Shaping a nanobody against a DUF4440 domain-containing protein

The starting design is a 126-residue nanobody that sits against a strand-loop-strand turn of its target, a DUF4440 domain-containing protein. Every structure and outcome here reflects how a prediction model sees the interface, and none comes from an experiment.

Target sequence: MNNDSTVIKELEAQRYLAMRQGDLPAFERLSHPQLTYVHSNGVQDSLSSYLSKCRDGLYVYHRIDHLIHQVRCSGDTALVFGEMSADITSHGVAKTIHNRTLTVWVKAGLQWQFFAYHPTPMAKPSAL

Starting nanobody: QVQLVESGGGSVQAGGSLRLSCAASGNVGSINAIGWFRQAPGKEREGVAALNTAGLKAYYADSVKGRFTVSLDNAKNTVYLQMNSLKPEDTALYYCAAAKEPVSSGFRDPKLYDYWGQGTQVTVSA

This is the structural model for those sequences.
Amino acid sequence: MNNDSTVIKELEAQRYLAMRQGDLPAFERLSHPQLTYVHSNGVQDSLSSYLSKCRDGLYVYHRIDHLIHQVRCSGDTALVFGEMSADITSHGVAKTIHNRTLTVWVKAGLQWQFFAYHPTPMAKPSAL
Amino acid sequence: QVQLVESGGGSVQAGGSLRLSCAASGNVGSINAIGWFRQAPGKEREGVAALNTAGLKAYYADSVKGRFTVSLDNAKNTVYLQMNSLKPEDTALYYCAAAKEPVSSGFRDPKLYDYWGQGTQVTVSA
Repeated sequence: MNNDSTVIKELEAQRYLAMRQGDLPAFERLSHPQLTYVHSNGVQDSLSSYLSKCRDGLYVYHRIDHLIHQVRCSGDTALVFGEMSADITSHGVAKTIHNRTLTVWVKAGLQWQFFAYHPTPMAKPSAL
Repeated sequence: QVQLVESGGGSVQAGGSLRLSCAASGNVGSINAIGWFRQAPGKEREGVAALNTAGLKAYYADSVKGRFTVSLDNAKNTVYLQMNSLKPEDTALYYCAAAKEPVSSGFRDPKLYDYWGQGTQVTVSA
């Protein structure tokens, strides 16, 4: 495992922690300005719309568990294949979600930045 | 192929503040850490702070903890060293250095760093 893979695993954990804590400044510092965030229901947010909805209480994460299956680094791009499970309130509706996930990090200048997120709902949780 | 240019040095009274800048250019994508070192006359160069730029994790020598803070402006490829509550013992030539590999608690080892700036003088009077 190279140093980039270790750094990416740490960043992935920091991202989920920021989401669970509602630490929007931390989430923003981790993110590329042109972030594309897809939700398991197919809704797409930009960084600004995601943050705005979090501030308005439309996305609230009460519990997040995640598991990294693989980190694939190629040049300035890193792909994180994993799973996440969460208890959330979304637009006032409480629910539990289970997703297989792809997260993309890109190195822009000196910093790896969260660039894209694309989940696939799981019918049955695997390891979480 | 990476160039580092420090700026922001100068003279200040004890208790004052200065902010140093380390502007990186060239193949900056190859860099994973920026460190700050200082060298007083007759002394060996010592590491005072470092930032793993990829993960934004900072390390500090005990002598500067709570007084110095590193930060990154990624749009400008610039790392800052904010120095508060300065003491005469902080008087030194300050260098930034860049490493291709992330650093850890061993961040103070100058051998970890592949590129070096020319230095900027900080003088703190009693």

Residues are numbered sequentially along each chain, not by an antibody scheme. The turn spans target residues K107 to W112. From the nanobody's first binding loop, CDR1, V28 rests on target G109, while G29, I31 and N32 hydrogen bond to target K107. In CDR2, T53 holds target L110 and A54 leans on target W112. Framework residues L72 and N74 also meet the turn, and E101 and P102 of CDR3 reach N3 in the target's first helix.

Each step alters the parent sequence, meaning the best design so far, and only an improvement is carried forward.

1. V28A and I31R together give a poorer predicted binder. In the parent sequence, these CDR1 side chains lie against target G109 and L110. The variant cannot be placed with confidence, so its contacts are unknown. Shrinking one nonpolar side chain and putting a charge on the other may loosen the fit around the turn, but their effects cannot be separated.

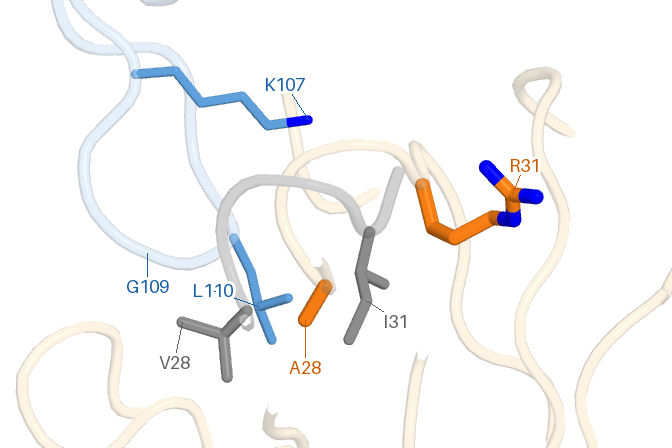
V28A and I31R near target K107, G109 and L110, with old side chains in gray, new ones in orange and target residues in blue. Each close-up shows one of several predicted models, with close polar atoms joined by dashes; the text counts only contacts that most of the models share.

2. G29D leaves computed binding about where it was. The glycine's backbone hydrogen bond to target K107 gives way to a bond from the aspartate to the backbone of target G109. Binder A54 gains a backbone bond to target W112, but I31 loses its bond to target K107 and CDR3 lets go of target N3. The gains and losses appear to cancel.

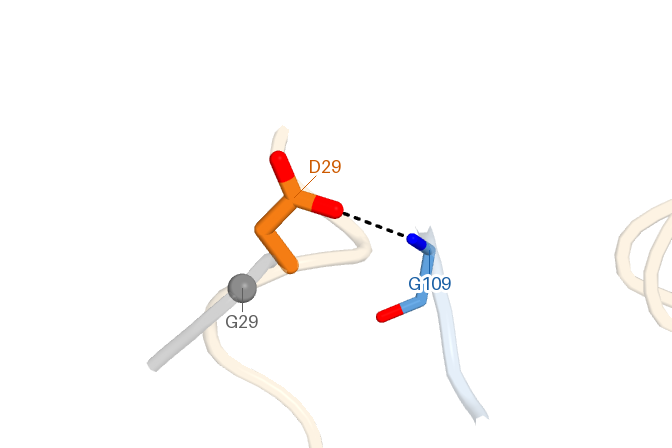
G29D beside target G109.

3. With G55A and L56F in CDR2, the modelled interface is no better or worse. Both original residues only graze the target. A55 now makes a backbone hydrogen bond to target Q14, and F56 lies against target R29, L30 and Q111, while binder A54 leaves target W112. Added contact alone is evidently not enough, and the parent sequence stays.

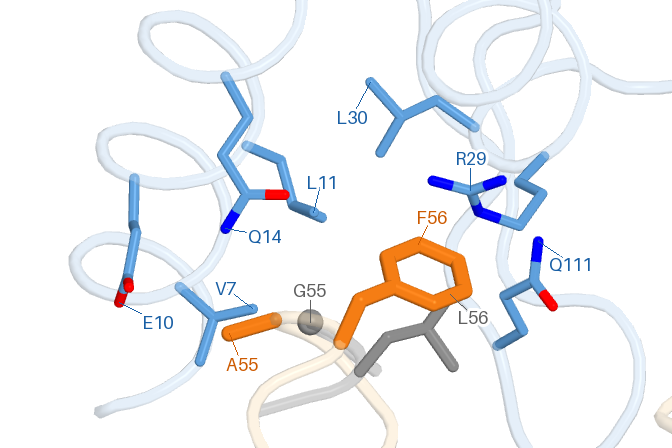
G55A and L56F with target residues including Q14, R29, L30 and Q111.

4. A54Y with P102A makes a comparable predicted binder. Where the alanine touched target W112, the tyrosine reaches V7, E10 and L11 on the target's first helix, hydrogen bonding to E10 and, through its backbone, to target L110. Meanwhile binder positions 101 and 102 lose their hold on target N3, which may offset any benefit from the ring.

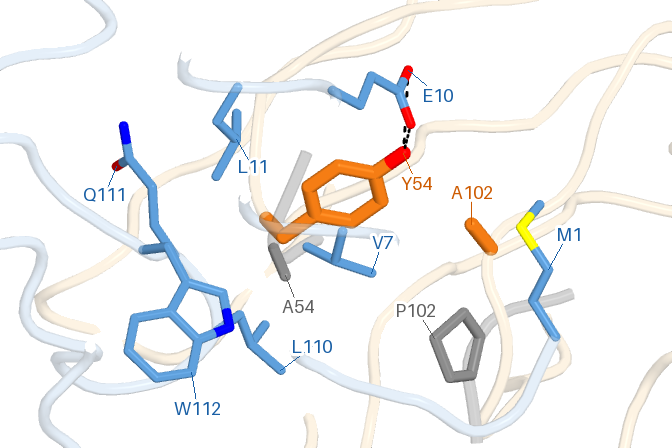
A54Y and P102A with target residues including V7, E10, L11 and W112.

5. I31F and G55N make the nanobody far less likely to bind, by the model. I31 had rested on target L110, and G55 lay just within reach of the target's first helix. No reliable arrangement emerges for the variant, so contacts cannot tell us whether the aromatic ring or the polar amide is the trouble.

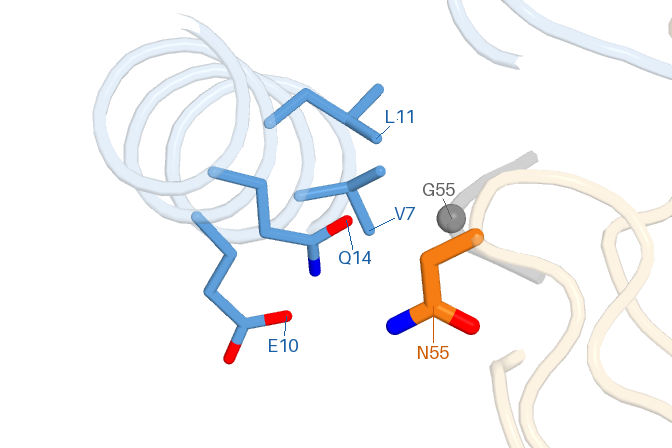
G55N facing target V7, E10, L11 and Q14.

6. After I31V and N32Q, computed binding is essentially unchanged. Valine preserves both the backbone bond to target K107 and the contact with target L110, so a smaller branched side chain seems adequate. The longer glutamine loses the asparagine's hydrogen bond to target K107. Elsewhere, binder A54 gains a backbone bond to target W112 as E101 loses its bond to target N3.

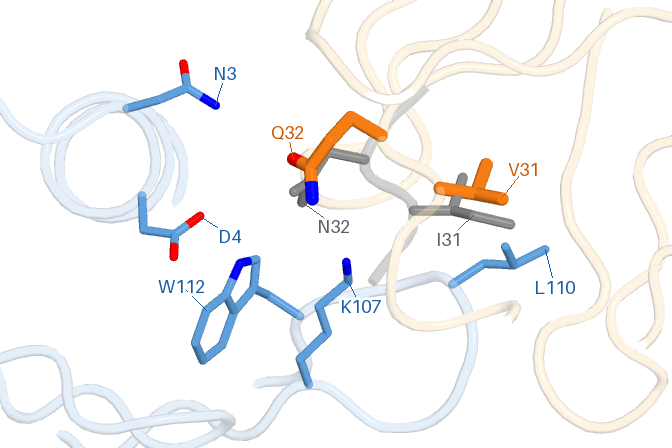
I31V and N32Q near target N3, D4, K107 and L110.

7. With A54W alone, the modelled interface deteriorates. The small alanine fitted against target W112, whereas the tryptophan variant has no dependable placement. Tyrosine was tolerated here in step 4, alongside another substitution, so the difficulty may be tryptophan's broader double ring, though no contacts confirm this.

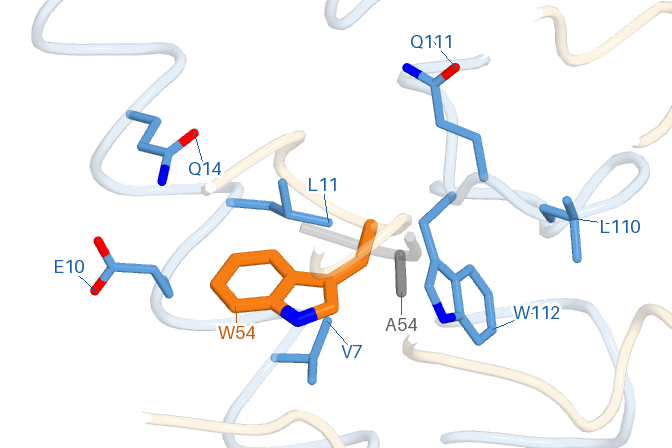
A54W among target residues including V7, E10, L11 and W112.

8. G55I gives a better predicted binder. The glycine hardly reached the target's first helix, but isoleucine settles against V7, E10 and L11 there, and its backbone bonds to target Q14. Binder A54 shifts from target W112 to V7. Covering this largely nonpolar patch probably outweighs the lost links from binder N32 to target K107 and from P102 to target N3. G55I joins the parent sequence.

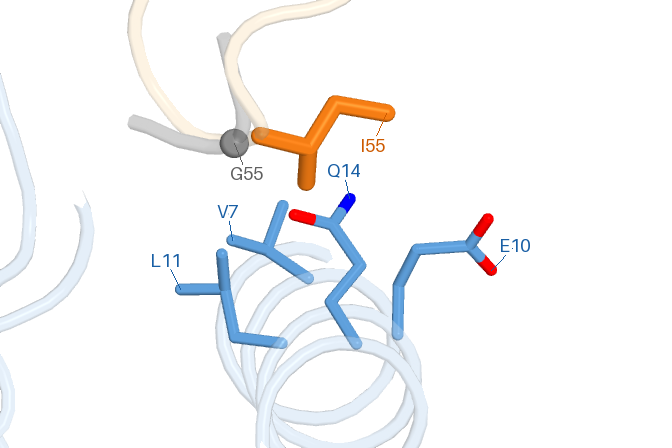
G55I facing target V7, E10, L11 and Q14.

9. G29E and A54Y send computed binding sharply down. G29 had bonded to target K107 and A54 had touched target V7, but the model now finds no convincing placement. In step 4, Y54 used the same helix patch that I55 has since filled, so the two may compete for room. The new glutamate could also be responsible.

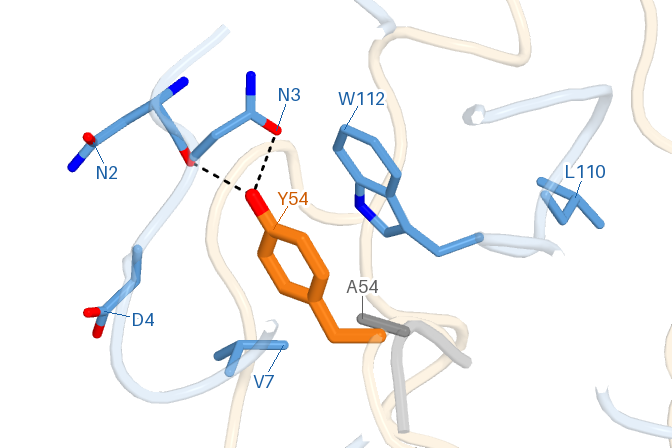
A54Y with target residues including N3, V7, L110 and W112.

10. V28I plus P102S yields a poorer predicted binder. Isoleucine touches target G109 just as valine did, and neither proline nor serine at binder position 102 keeps a consistent contact. Binder N32 even regains its hydrogen bond to target K107. The contacts do not explain this decline.

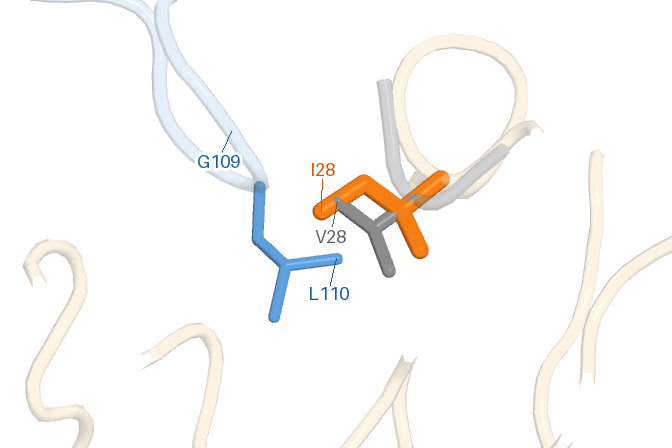
V28I next to target G109 and L110.

11. With N32D and P102I, the modelled interface improves. N32 had only brushed target K107, whereas the negatively charged aspartate forms a salt bridge with it, despite the like charge of target D4 nearby. Isoleucine gives the previously disengaged position 102 a nonpolar contact with target V7. Binder A54 trades its own contact there for backbone bonds to target L110 and W112. Either substitution could be helping, and both are carried forward.

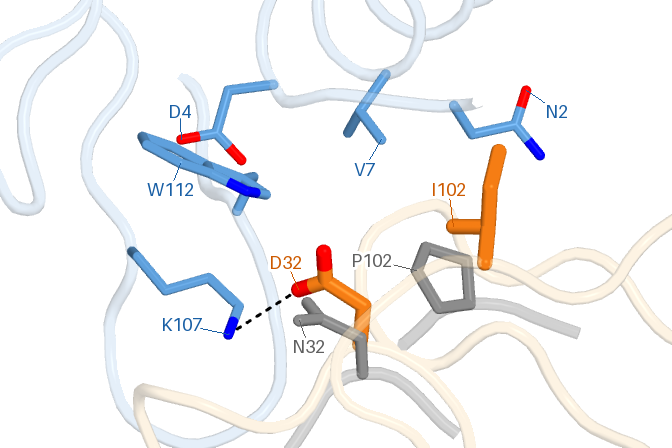
N32D and P102I with target residues including D4, V7 and K107.

12. I55T and L56W lower computed binding. Threonine keeps the contacts with target V7, E10 and Q14 but loses L11, while tryptophan meets the same target R29 and Q111 that leucine touches in the parent sequence. Binder A54 also loses its backbone bonds to the turn. A plausible reading is that the helix loses nonpolar cover and the larger ring brings nothing in return.

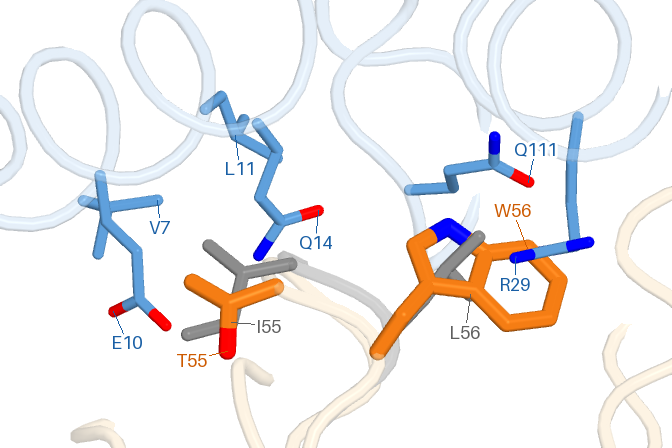
I55T and L56W near target V7, E10, L11, Q14, R29 and Q111.

13. N52S with L56R makes the nanobody more likely to bind, by the model. Leucine simply rested on target R29 and Q111. Arginine lies along target L30 and Q111 and hydrogen bonds to Q111 and to the backbone of target R29 and W112, a job suited to its long stem and donor-rich tip. Binder K57 also gains a salt bridge with target E10, although A54 loses its backbone bonds and I55 slips off target L11. Position 52 has no lasting contact before or after, so arginine is the likelier cause, but an indirect effect of serine remains possible. Both enter the parent sequence.

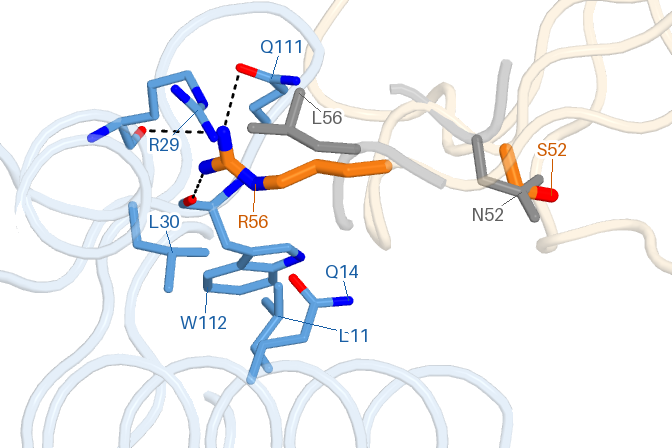
N52S and L56R with target residues including R29, L30, Q111 and W112.

14. T53I produces a much poorer predicted binder. Isoleucine still touches target L110, but it has no hydroxyl to make threonine's hydrogen bond to that residue's backbone. Binder R56 also loses its bond to target Q111, and I102 leaves target V7. This suggests that the small polar anchor helps to align the wider interface.

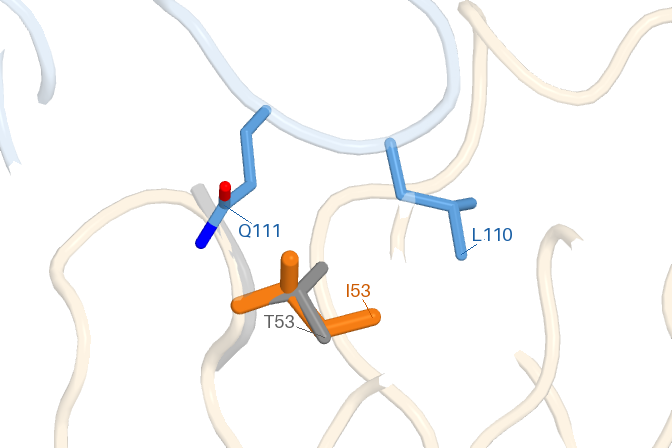
T53I beside target L110 and Q111.

15. Under D32N, computed binding falls steeply. Asparagine still hydrogen bonds to target K107, but the salt bridge is gone, as is a bond that D32 makes to target N3 in the parent sequence. The R56 bond to target Q111 and the I102 contact with target V7 go too. Because the two side chains are so alike in shape, this lone reversal points to the value of the charge.

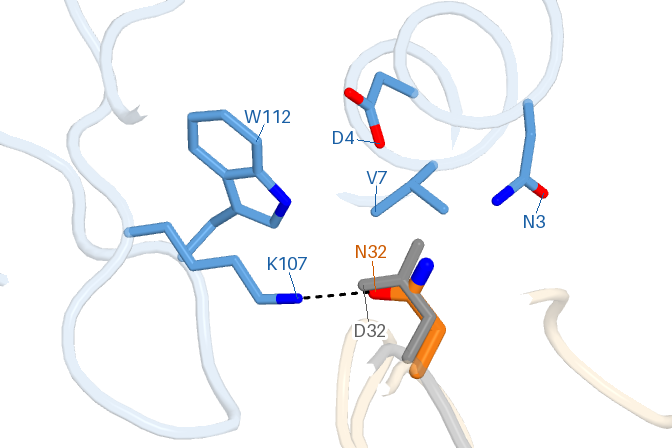
D32N with target residues including N3, D4 and K107.

16. With D32S and E101S, the modelled interface deteriorates severely. S32 scarcely reaches target K107 or N3, S101 has only a fleeting touch where glutamate rested on target N3, and binder I102 again leaves target V7. Losing the salt bridge fits the previous step, though the substitution at 101 may add to the damage.

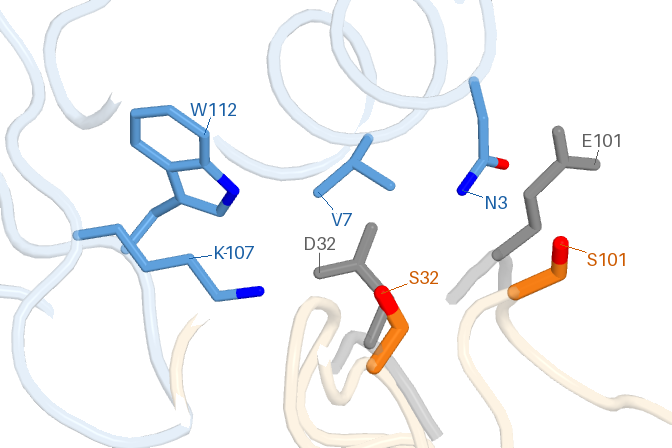
D32S and E101S near target N3, V7, K107 and W112.

17. I31V and R56K leave a far poorer predicted binder. Valine retains the contacts with target K107 and L110, as it did in step 6, so suspicion falls on the lysine. It keeps the positive charge but merely skims target R29, L30 and Q111, with none of arginine's hydrogen bonds. This site seems to need arginine's flat, branching tip more than charge as such.

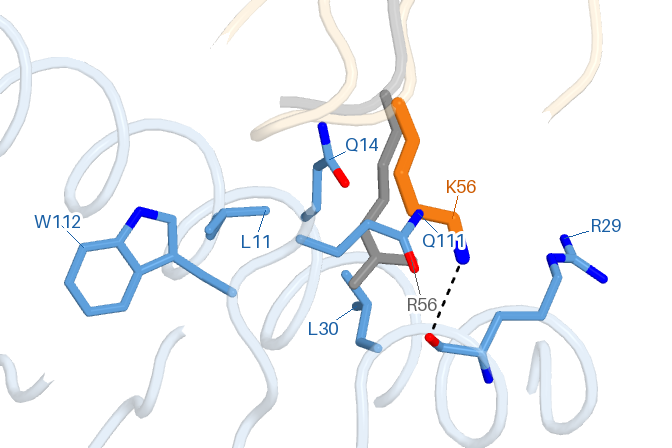
R56K with target residues including R29, L30, Q111 and W112.

18. D32L and T53L make binding much less likely, by the model. The variant has no trustworthy placement to inspect. Leucine can supply neither the salt bridge to target K107 nor the side-chain hydrogen bond to target L110, so the result agrees with steps 14 and 15.

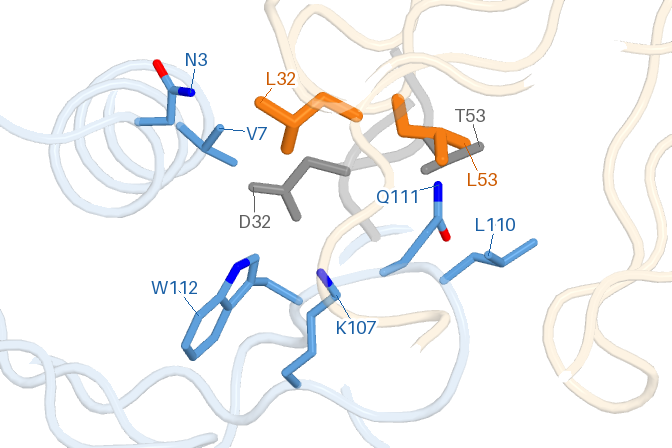
D32L and T53L with target residues including N3, K107 and L110.

The best design is the one made in step 13, carrying N32D, N52S, G55I, L56R and P102I. It is a far better predicted binder than the start, and its interface is modelled with confidence.

Final nanobody: QVQLVESGGGSVQAGGSLRLSCAASGNVGSIDAIGWFRQAPGKEREGVAALSTAIRKAYYADSVKGRFTVSLDNAKNTVYLQMNSLKPEDTALYYCAAAKEIVSSGFRDPKLYDYWGQGTQVTVSA

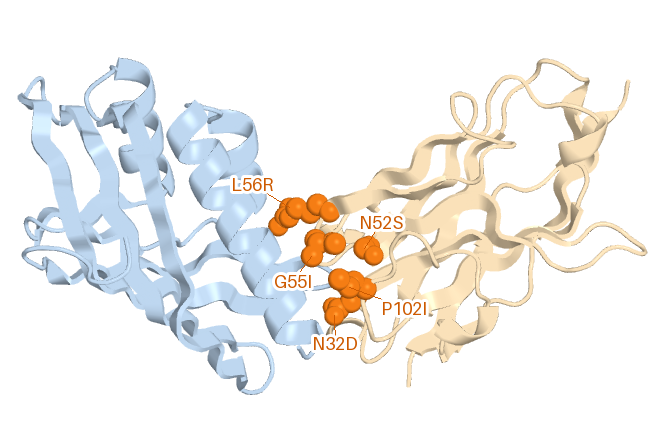
The whole final complex, with the target in pale blue, the nanobody in pale orange and the side chains that differ from the start as orange spheres.

The predictions favor a binder that holds the target's turn with precise polar contacts and covers the neighboring helix with nonpolar ones. The best-supported binder anchors are aspartate at 32 for target K107, threonine at 53 for the backbone of target L110, and arginine at 56 for target Q111 and the backbone of R29 and W112. Isoleucine at binder position 55 suits the helix around target V7. Isoleucine at 102 meets the same residue, though its contribution is never isolated. In support, branched nonpolar residues at binder positions 28 and 31 and framework L72 and N74 line the turn, while K57 pairs with target E10.

The same predictions argue against removing the charge at binder position 32, replacing the hydroxyl at 53 with hydrocarbon, or treating lysine as a stand-in for arginine at 56. Position 54 looks safest small, especially once 55 is filled. Large residues at 31 and polar ones at 55 also look unfavorable, although that evidence comes only from paired substitutions.